# Reshaping a minibinder for a ribonuclease P protein

The target was the ribonuclease P protein component from Microbacteriaceae: MLARANRIVRGDDYRSVVRRGRRSATAHVVVSVVRRPSGGAPRGAGSPEAVAPGPDDPTRFGFIVAKTVGNAVVRNTIRRRLKAIAHELLTEVPTGHDVVIRALPAAAQAGWPTLLEDVSRSFARGVEKAA

The starting design was an 88-residue minibinder: DDDEDATEEERRKRRRDLRKIFRFILRLGPALLKAPRKKKRALLIQIRLAIRMFPKAPKRVPGTEEMERKVKKIKKIVKKEEKKLAAQ

Predicted complex (target, then binder):
């Protein structure tokens, strides 16, 4: 459902977005958003073959669902729901963003509509803050 | 007996879920119309997402026709608001 080009894969990228991103929290999720800068200049000394994505490259999503949120079944359900929401959010911001969505422990008891509302609100506010 | 109860509980849950999404959409409509221009993008993201995810609820549940009709009306209002912002 969510294409590989739209996924944050590297642990360093996850940590960077969580550390430097604009954060928006609700009862059930925390969303961190980085808007990639214009100009495309390389940032620092990365590996020679790694080029940081620019503002015209696809938006990427990462998901954090810690063991404290629930058992494997609960965590997989939350991940599937978050991925489905992220897929639809690509219509809104198809390029230029790195986004990490963290499920909070209360998400284990949240129904689908509650999770949809919280993610949409946190995402929209995070994007606004990063603009 | 247990099968029948589970089915009715499933129907009640589906209706509750649809009502919650519907009420979220209903709150966003007036907020969009009232918001200053710089806040409208964030509200548009939320309301467009909620409308897109509304048809993805579990298969159609009896008694939802009015909600579906009202969501279609709100979709038209959203499109009008989008056009107003693009024309500026």
């Amino acid at each position: 459902m969510l294409a590989r080009a739209n996924r944050i894969v590297r642990g360093d990228d996850y940590r960077s977005v969580v550390r430097r991103g604009r954060r928006s929290a609700t009862a059930h999720v925390v969303v961190s958003v980085v808007r990639r800068p214009s100009g495309g200049a390389p940032r620092g000394a990365g590996s020679p073959e790694a080029v940081a994505p620019g503002p015209d490259d696809p938006t990427r999503f990462g998901f954090i669902v810690a063991k404290t949120v629930g058992n494997a079944v609960v965590r997989n359900t939350i991940r599937r729901r978050l991925k489905a929401i992220a897929h639809e959010l690509l219509t809104e911001v198809p390029t230029g963003h790195d986004v990490v969505i963290r499920a909070l422990p209360a998400a284990a008891q949240a129904g689908w509509p509650t999770l949809l509302e919280d993610v949409s609100r946190s995402f929209a506010r995070g994007v606004e803050k990063a603009a | 007996d247990d099968d029948e109860d589970a089915t009715e509980e499933e129907r009640r849950k589906r209706r509750r879920d649809l009502r919650k999404i519907f009420r979220f959409i209903l709150r966003l409509g007036p907020a969009l119309l009232k918001a200053p221009r710089k806040k409208k993008r964030a509200l548009l993201i939320q309301i467009r997402l909620a409308i897109r995810m509304f048809p993805k609820a579990p298969k159609r549940v009896p008694g939802t026709e009015e909600m579906e009709r009202k969501v279609k009306k709100i979709k038209k209002i959203v499109k009008k608001e989008e056009k107003k912002l693009a024309a500026q």

The site lay on a helical face of the target, where nonpolar residues such as L89, W112, P113, L116 and F123 sat among the charged E88, E92, E117 and R121. The binder met it with its first two helices. All structures and binding effects described here came from computer prediction, not from experiments.

## Step 1: I45→N and L49→M

The predicted effect of I45→N with L49→M was strongly negative. In the binder's second helix, I45 had rested against the target's E92, F123 and A124, and L49 against E88, L89, L116 and S120. The variant had no reliable bound position. Polar asparagine and flexible methionine may have filled this patch poorly, though either could have been responsible.

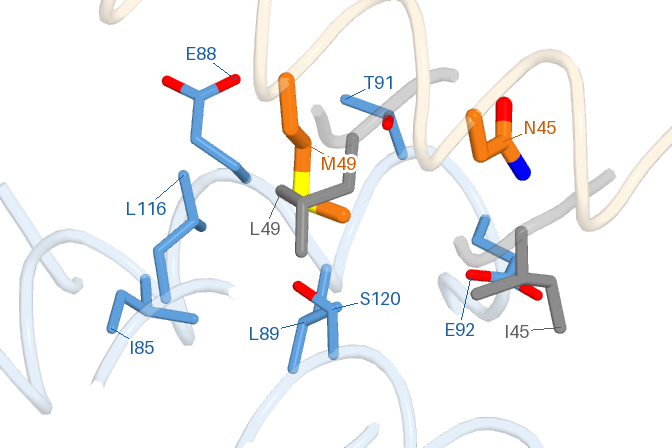
I45→N and L49→M near the target's L89, E92 and L116, with old side chains gray, new ones orange and target residues blue. Throughout, dashed lines are the polar contacts of just the one model drawn; the text follows the consensus of the predictions, so the two can differ.

## Step 2: D17→L and K56→D

D17→L and K56→D were together predicted to weaken binding sharply. D17, in the first helix, had touched the target's P113, while K56, in the second, had no consistent partner. The variant could not be placed with confidence. Those sparse contacts did not explain so large a loss, although reversing a charge can act at a distance.

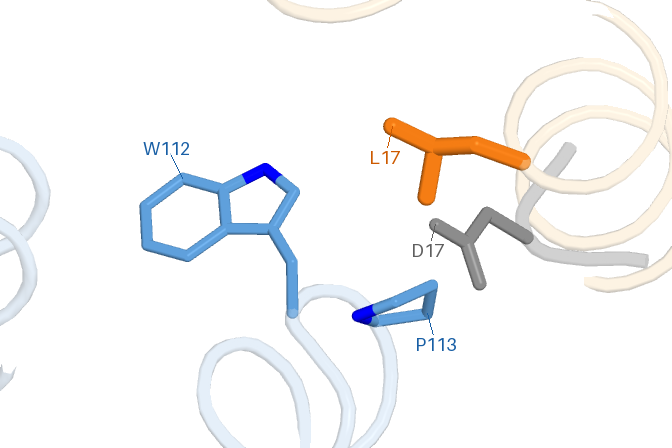
D17→L beside the target's W112 and P113.

## Step 3: R27→I and Q46→F

With R27→I and Q46→F, the design was expected to be a much weaker binder. First-helix R27 had formed a salt bridge, a pairing of opposite charges, with the target's E117. Second-helix Q46 had lain against S120, R121 and A124. No convincing complex emerged, perhaps because isoleucine could not pair with E117 or because phenylalanine crowded a largely polar spot.

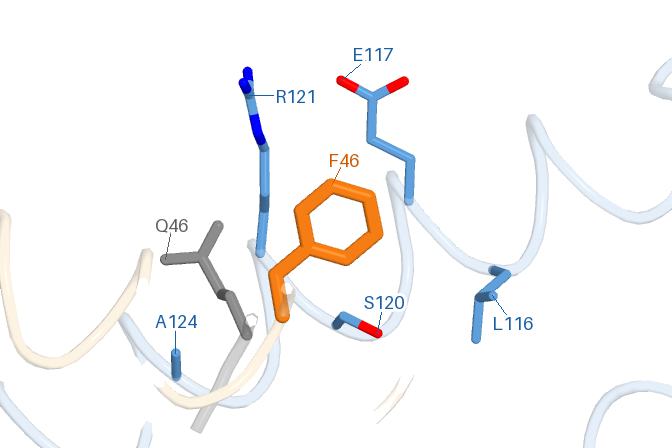
Q46→F near the target's S120, R121 and A124.

## Step 4: A42→F and Q46→E

A42→F plus Q46→E was predicted to be neutral. At second-helix position 42, the ring reached the target's V127 and E128, whereas alanine had touched A124. Glutamate, close to glutamine in shape, kept the same neighbors. The extra reach brought no evident gain, and the starting design remained the running best.

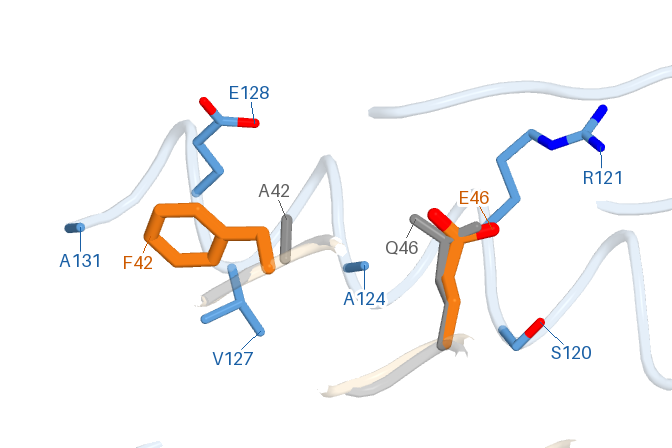
A42→F and Q46→E near the target's R121, A124, V127 and E128.

## Step 5: K20→G and M53→F

K20→G and M53→F were predicted to strengthen binding. Second-helix M53 had touched the target's E88, W112 and L116, and phenylalanine kept these while adding A84 and I85. In the first helix, glycine only grazed P113, which lysine had leaned on. The binder's D17 also reached W112, and R27 no longer sat close to the like-charged R121.

A broad ring plausibly suited this mostly nonpolar patch, but neither substitution could claim the gain alone. Both were carried forward in the new running best.

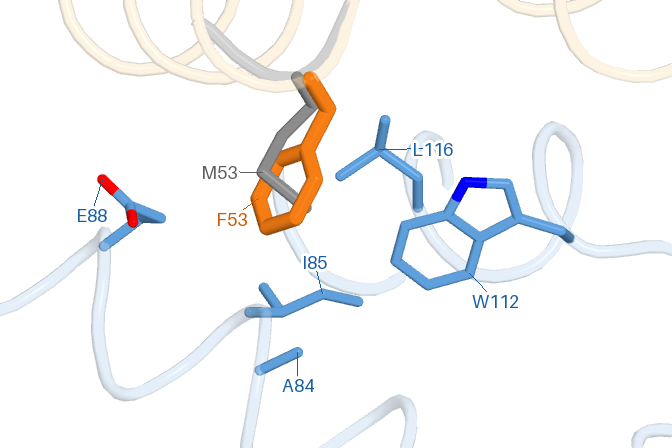
M53→F among the target's A84, I85, E88, W112 and L116.

## Step 6: F24→L, Q46→M and F53→M

Combining F24→L, Q46→M and F53→M had little predicted effect. Leucine at first-helix position 24 kept the target's E117 but lost S120. M46 lost A124, M53 gave up A84 and I85, and the binder's D17 slipped off P113. That the design tolerated all this cast doubt on the ring at 53 as the sole source of the previous gain. The running best stood.

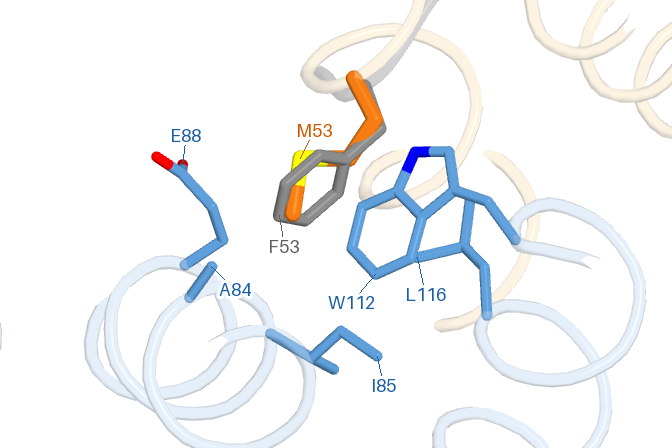
F53→M near the target's A84, I85, W112 and L116.

## Step 7: A42→S and Q46→E

A42→S with Q46→E was expected neither to help nor to hurt. Small serine stayed against the target's A124. Glutamate left A124, kept S120 and formed a salt bridge with R121. The charges were well matched, but surface salt bridges compete with water and often yield little. Neither substitution was kept.

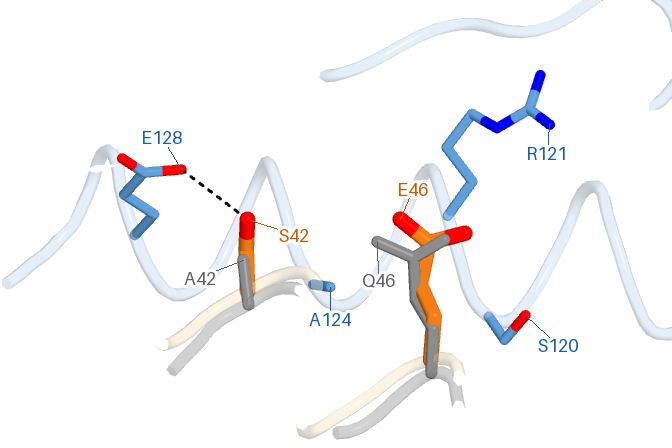
A42→S and Q46→E near the target's S120, R121 and A124.

## Step 8: R41→Q, R52→Q and F53→D

R41→Q, R52→Q and F53→D were predicted to be highly deleterious. Along the second helix, R41 had only brushed the target's V127, R52 had paired with E88, and F53 had covered the patch around W112. The variant found no dependable placement. Aspartate was a likely culprit, since it would bring a negative charge onto nonpolar surface beside E88 just as a positive partner was removed.

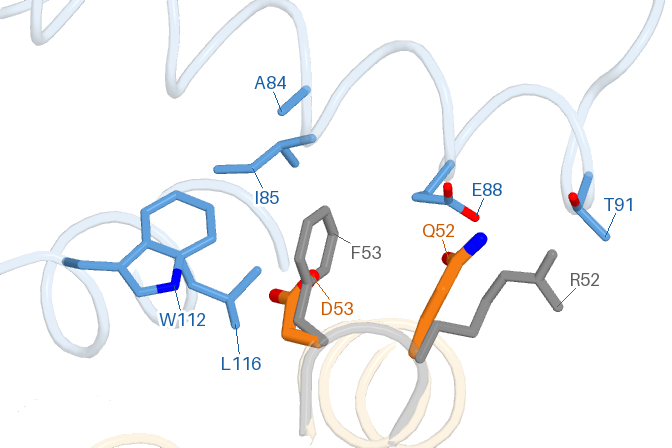
R52→Q and F53→D, overlaid on the earlier design's pose, near the target's I85, E88 and W112.

## Step 9: D1→N and F24→L

The predicted effect of D1→N and F24→L was negligible. Position 1, in the binder's terminal loop, had no lasting target contact in either form. L24 again kept the target's E117 and lost S120, while the binder's Q46 lost A124. Position 24 apparently did not need an aromatic ring, but the running best was unchanged.

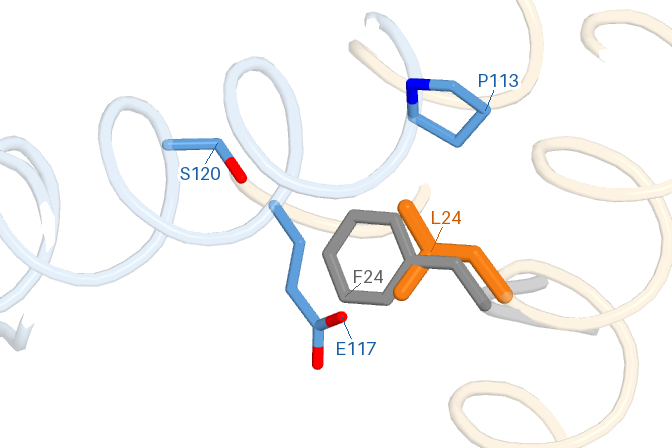
F24→L near the target's P113, E117 and S120.

## Step 10: R11→K, F24→L and F53→M

R11→K, F24→L and F53→M left predicted binding about the same. First-helix position 11 stayed positive and had no regular target partner. L24 touched E117, and M53 retained E88, W112 and L116 without reaching A84 or I85. Methionine again looked like an adequate nonpolar stand-in, though the variant was not adopted.

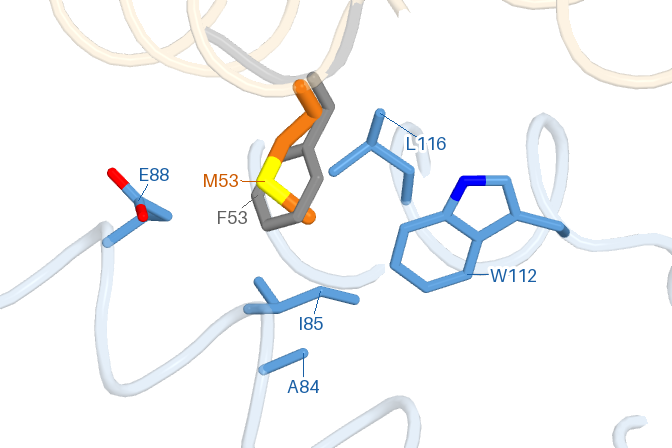
F53→M beside the target's E88, W112 and L116.

## Step 11: D17→V, L49→Y and F53→G

D17→V, L49→Y and F53→G were expected to hurt badly. D17 had touched the target's W112 and P113, while L49 and F53 had shared the surface around E88 and L116. No trustworthy bound arrangement remained. Tyrosine may have been too bulky at 49, and glycine would have left the neighboring patch uncovered while loosening the helix.

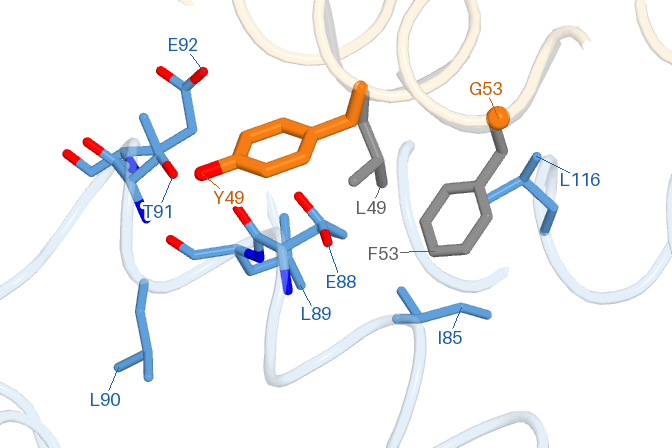
L49→Y and F53→G, overlaid on the earlier design's pose, near the target's E88, L89 and L116.

## Step 12: D17→F and F24→H

The variant with D17→F and F24→H was expected to be a weaker binder. F17 touched the target's W112 and P113, as aspartate had, and H24 kept E117 but lost S120. The binder's Q46 lost A124, while its K13 moved away from the like-charged R81.

Those same losses had been tolerated in step 9, so the contacts did not explain the decline. Histidine's polarity or the missing charge at 17 may have mattered.

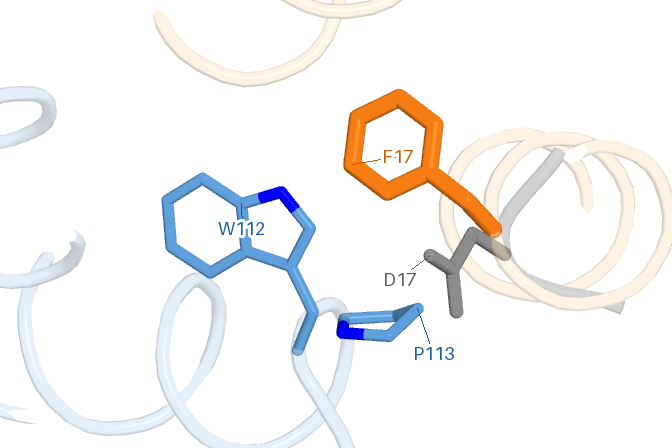
D17→F beside the target's W112 and P113.

## Step 13: I21→F, L49→N and F53→H

For I21→F, L49→N and F53→H, the predicted effect was severely negative. First-helix I21 had nestled against the target's P113 and L116, and both L49 and F53 had also touched L116. The variant's position became uncertain. Enlarging one side chain while making the others more polar probably spoiled this shared nonpolar cluster.

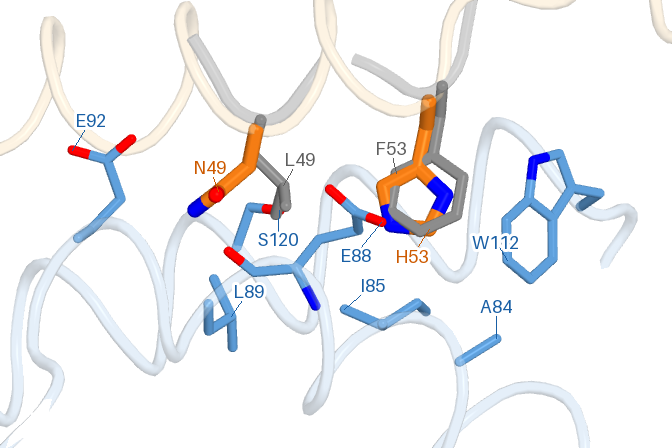
L49→N and F53→H near the target's I85, E88, L89 and W112.

## Step 14: Q46→L, R48→H and F53→W

Q46→L, R48→H and F53→W were predicted to weaken binding greatly, and no credible complex was found. Second-helix R48 had formed a salt bridge with the target's E92, which mostly neutral histidine would struggle to keep. Leucine removed a polar group beside R121, and tryptophan may have outgrown the space by W112. Their separate effects were unresolved.

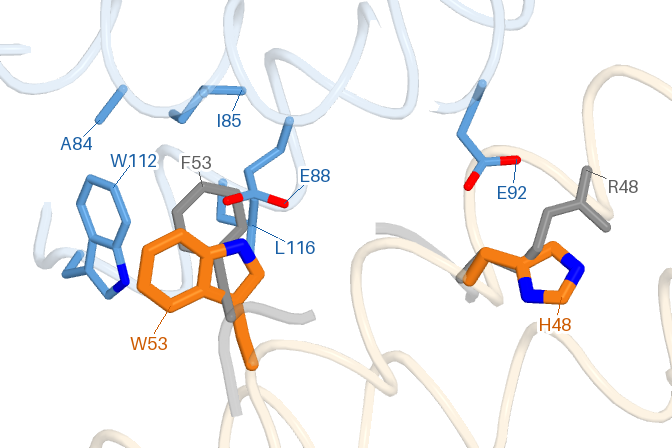
R48→H and F53→W near the target's E88, E92, W112 and L116.

## Step 15: Q46→F and R52→G

Q46→F with R52→G was predicted to be strongly deleterious, again without a reliable placement. Glycine removed the salt bridge to the target's E88 and may have destabilized the second helix. Phenylalanine replaced the glutamine facing S120 and R121. Its presence here and in step 3 made it suspect, although it was never tried alone.

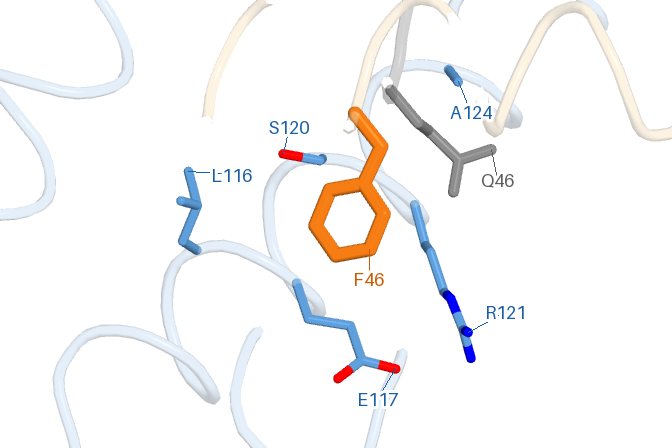
Q46→F beside the target's S120, R121 and A124.

## Step 16: R48→N and R52→N

R48→N and R52→N were predicted to be neutral overall. The salt bridges to the target's E92 and E88 gave way to hydrogen bonds with the same residues. The binder's R41 also gained a hydrogen bond to the E92 backbone, and L49 reached I85. These positions seemed able to manage without positive charge when polar contacts survived. The running best kept its arginines.

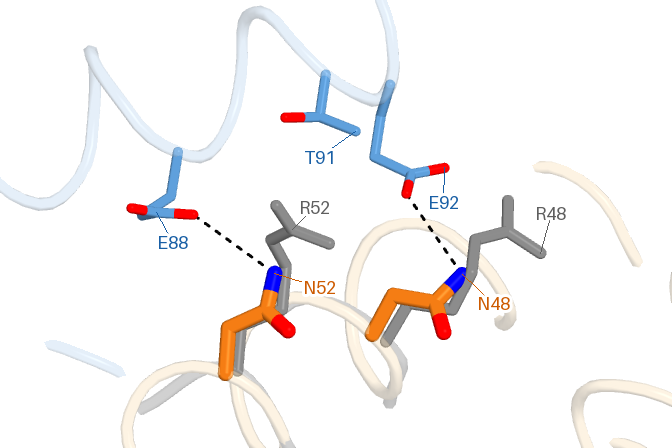
R48→N and R52→N near the target's E88, T91 and E92.

## Step 17: R41→P and I45→L

R41→P plus I45→L made no clear difference to predicted binding. Proline lost a marginal contact with the target's V127, and its position early in the helix may have made it tolerable. Leucine kept E92 and F123 but lost A124, apparently preserving enough nonpolar bulk. Neither was carried forward.

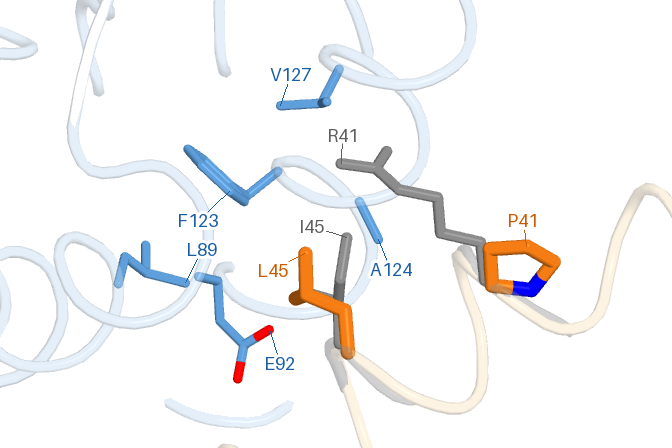
R41→P and I45→L near the target's E92, F123, A124 and V127.

## Step 18: F24→L, Q46→E and P55→A

The predicted effect of F24→L, Q46→E and P55→A was positive. L24 kept the target's E117 but lost S120, and E46 touched only R121. Second-helix position 55 had no consistent target contact before or after, but neighboring K56 gained a salt bridge with E88, while L49 lost L116.

F24→L and Q46→E had each appeared in neutral variants. Replacing proline with helix-friendly alanine may have repositioned K56, though P55→A was never isolated. All three entered the new running best.

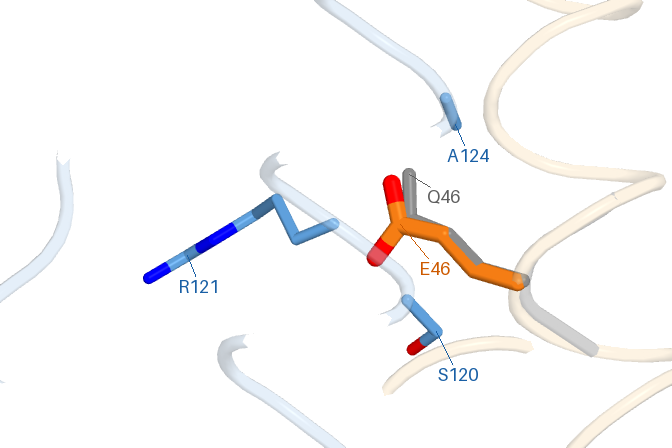
Q46→E near the target's S120, R121 and A124.

## Step 19: A42→S and I74→V

A42→S and I74→V were expected to leave binding essentially unchanged. Where alanine had rested on the target's A124, serine only skimmed A124, R125 and E128. Position 74, in the third helix, made no sustained contact either way. Neither substitution was kept.

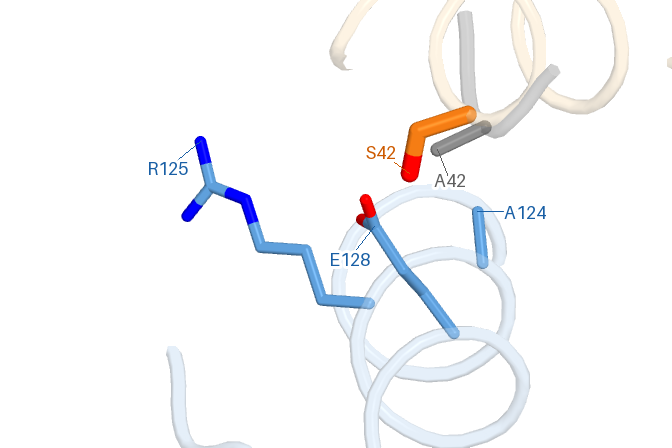
A42→S near the target's A124, R125 and E128.

## The final design

The best design overall came from step 18 and carried K20→G, F24→L, Q46→E, M53→F and P55→A: DDDEDATEEERRKRRRDLRGIFRLILRLGPALLKAPRKKKRALLIEIRLAIRFFAKAPKRVPGTEEMERKVKKIKKIVKKEEKKLAAQ

It was predicted to bind more strongly than the starting design, with a confidently modelled interface.

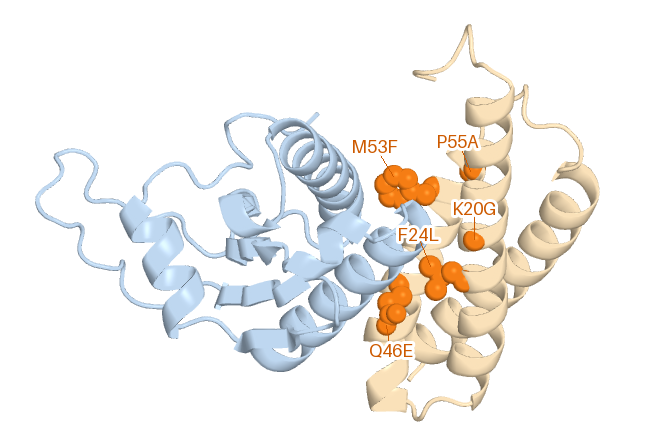
The final complex, with the target pale blue, the binder pale orange and side chains that differ from the start as orange spheres.

## What this target wants from a binder

The predictions favored a nonpolar center: binder I21 against the target's P113 and L116, isoleucine or leucine at 45 against F123, L49 against L89, and phenylalanine or methionine at 53 against W112 and L116. At the edges, leucine or phenylalanine served at 24, and position 42 accepted small or large side chains.

Around that center, the predictions favored polar partners for the target's charges: R27 for E117, R48 for E92, and R52 and K56 for E88. Asparagine could stand in at 48 and 52. Position 46, facing R121, accepted glutamine, glutamate or methionine, and the best design had alanine in place of proline at 55.

The predictions argued against replacing L49, making D17 nonpolar, putting phenylalanine or leucine at 46, or using aspartate, glycine, histidine or tryptophan at 53. Each of those changes came with other substitutions, so these warnings apply most firmly to the combinations tried.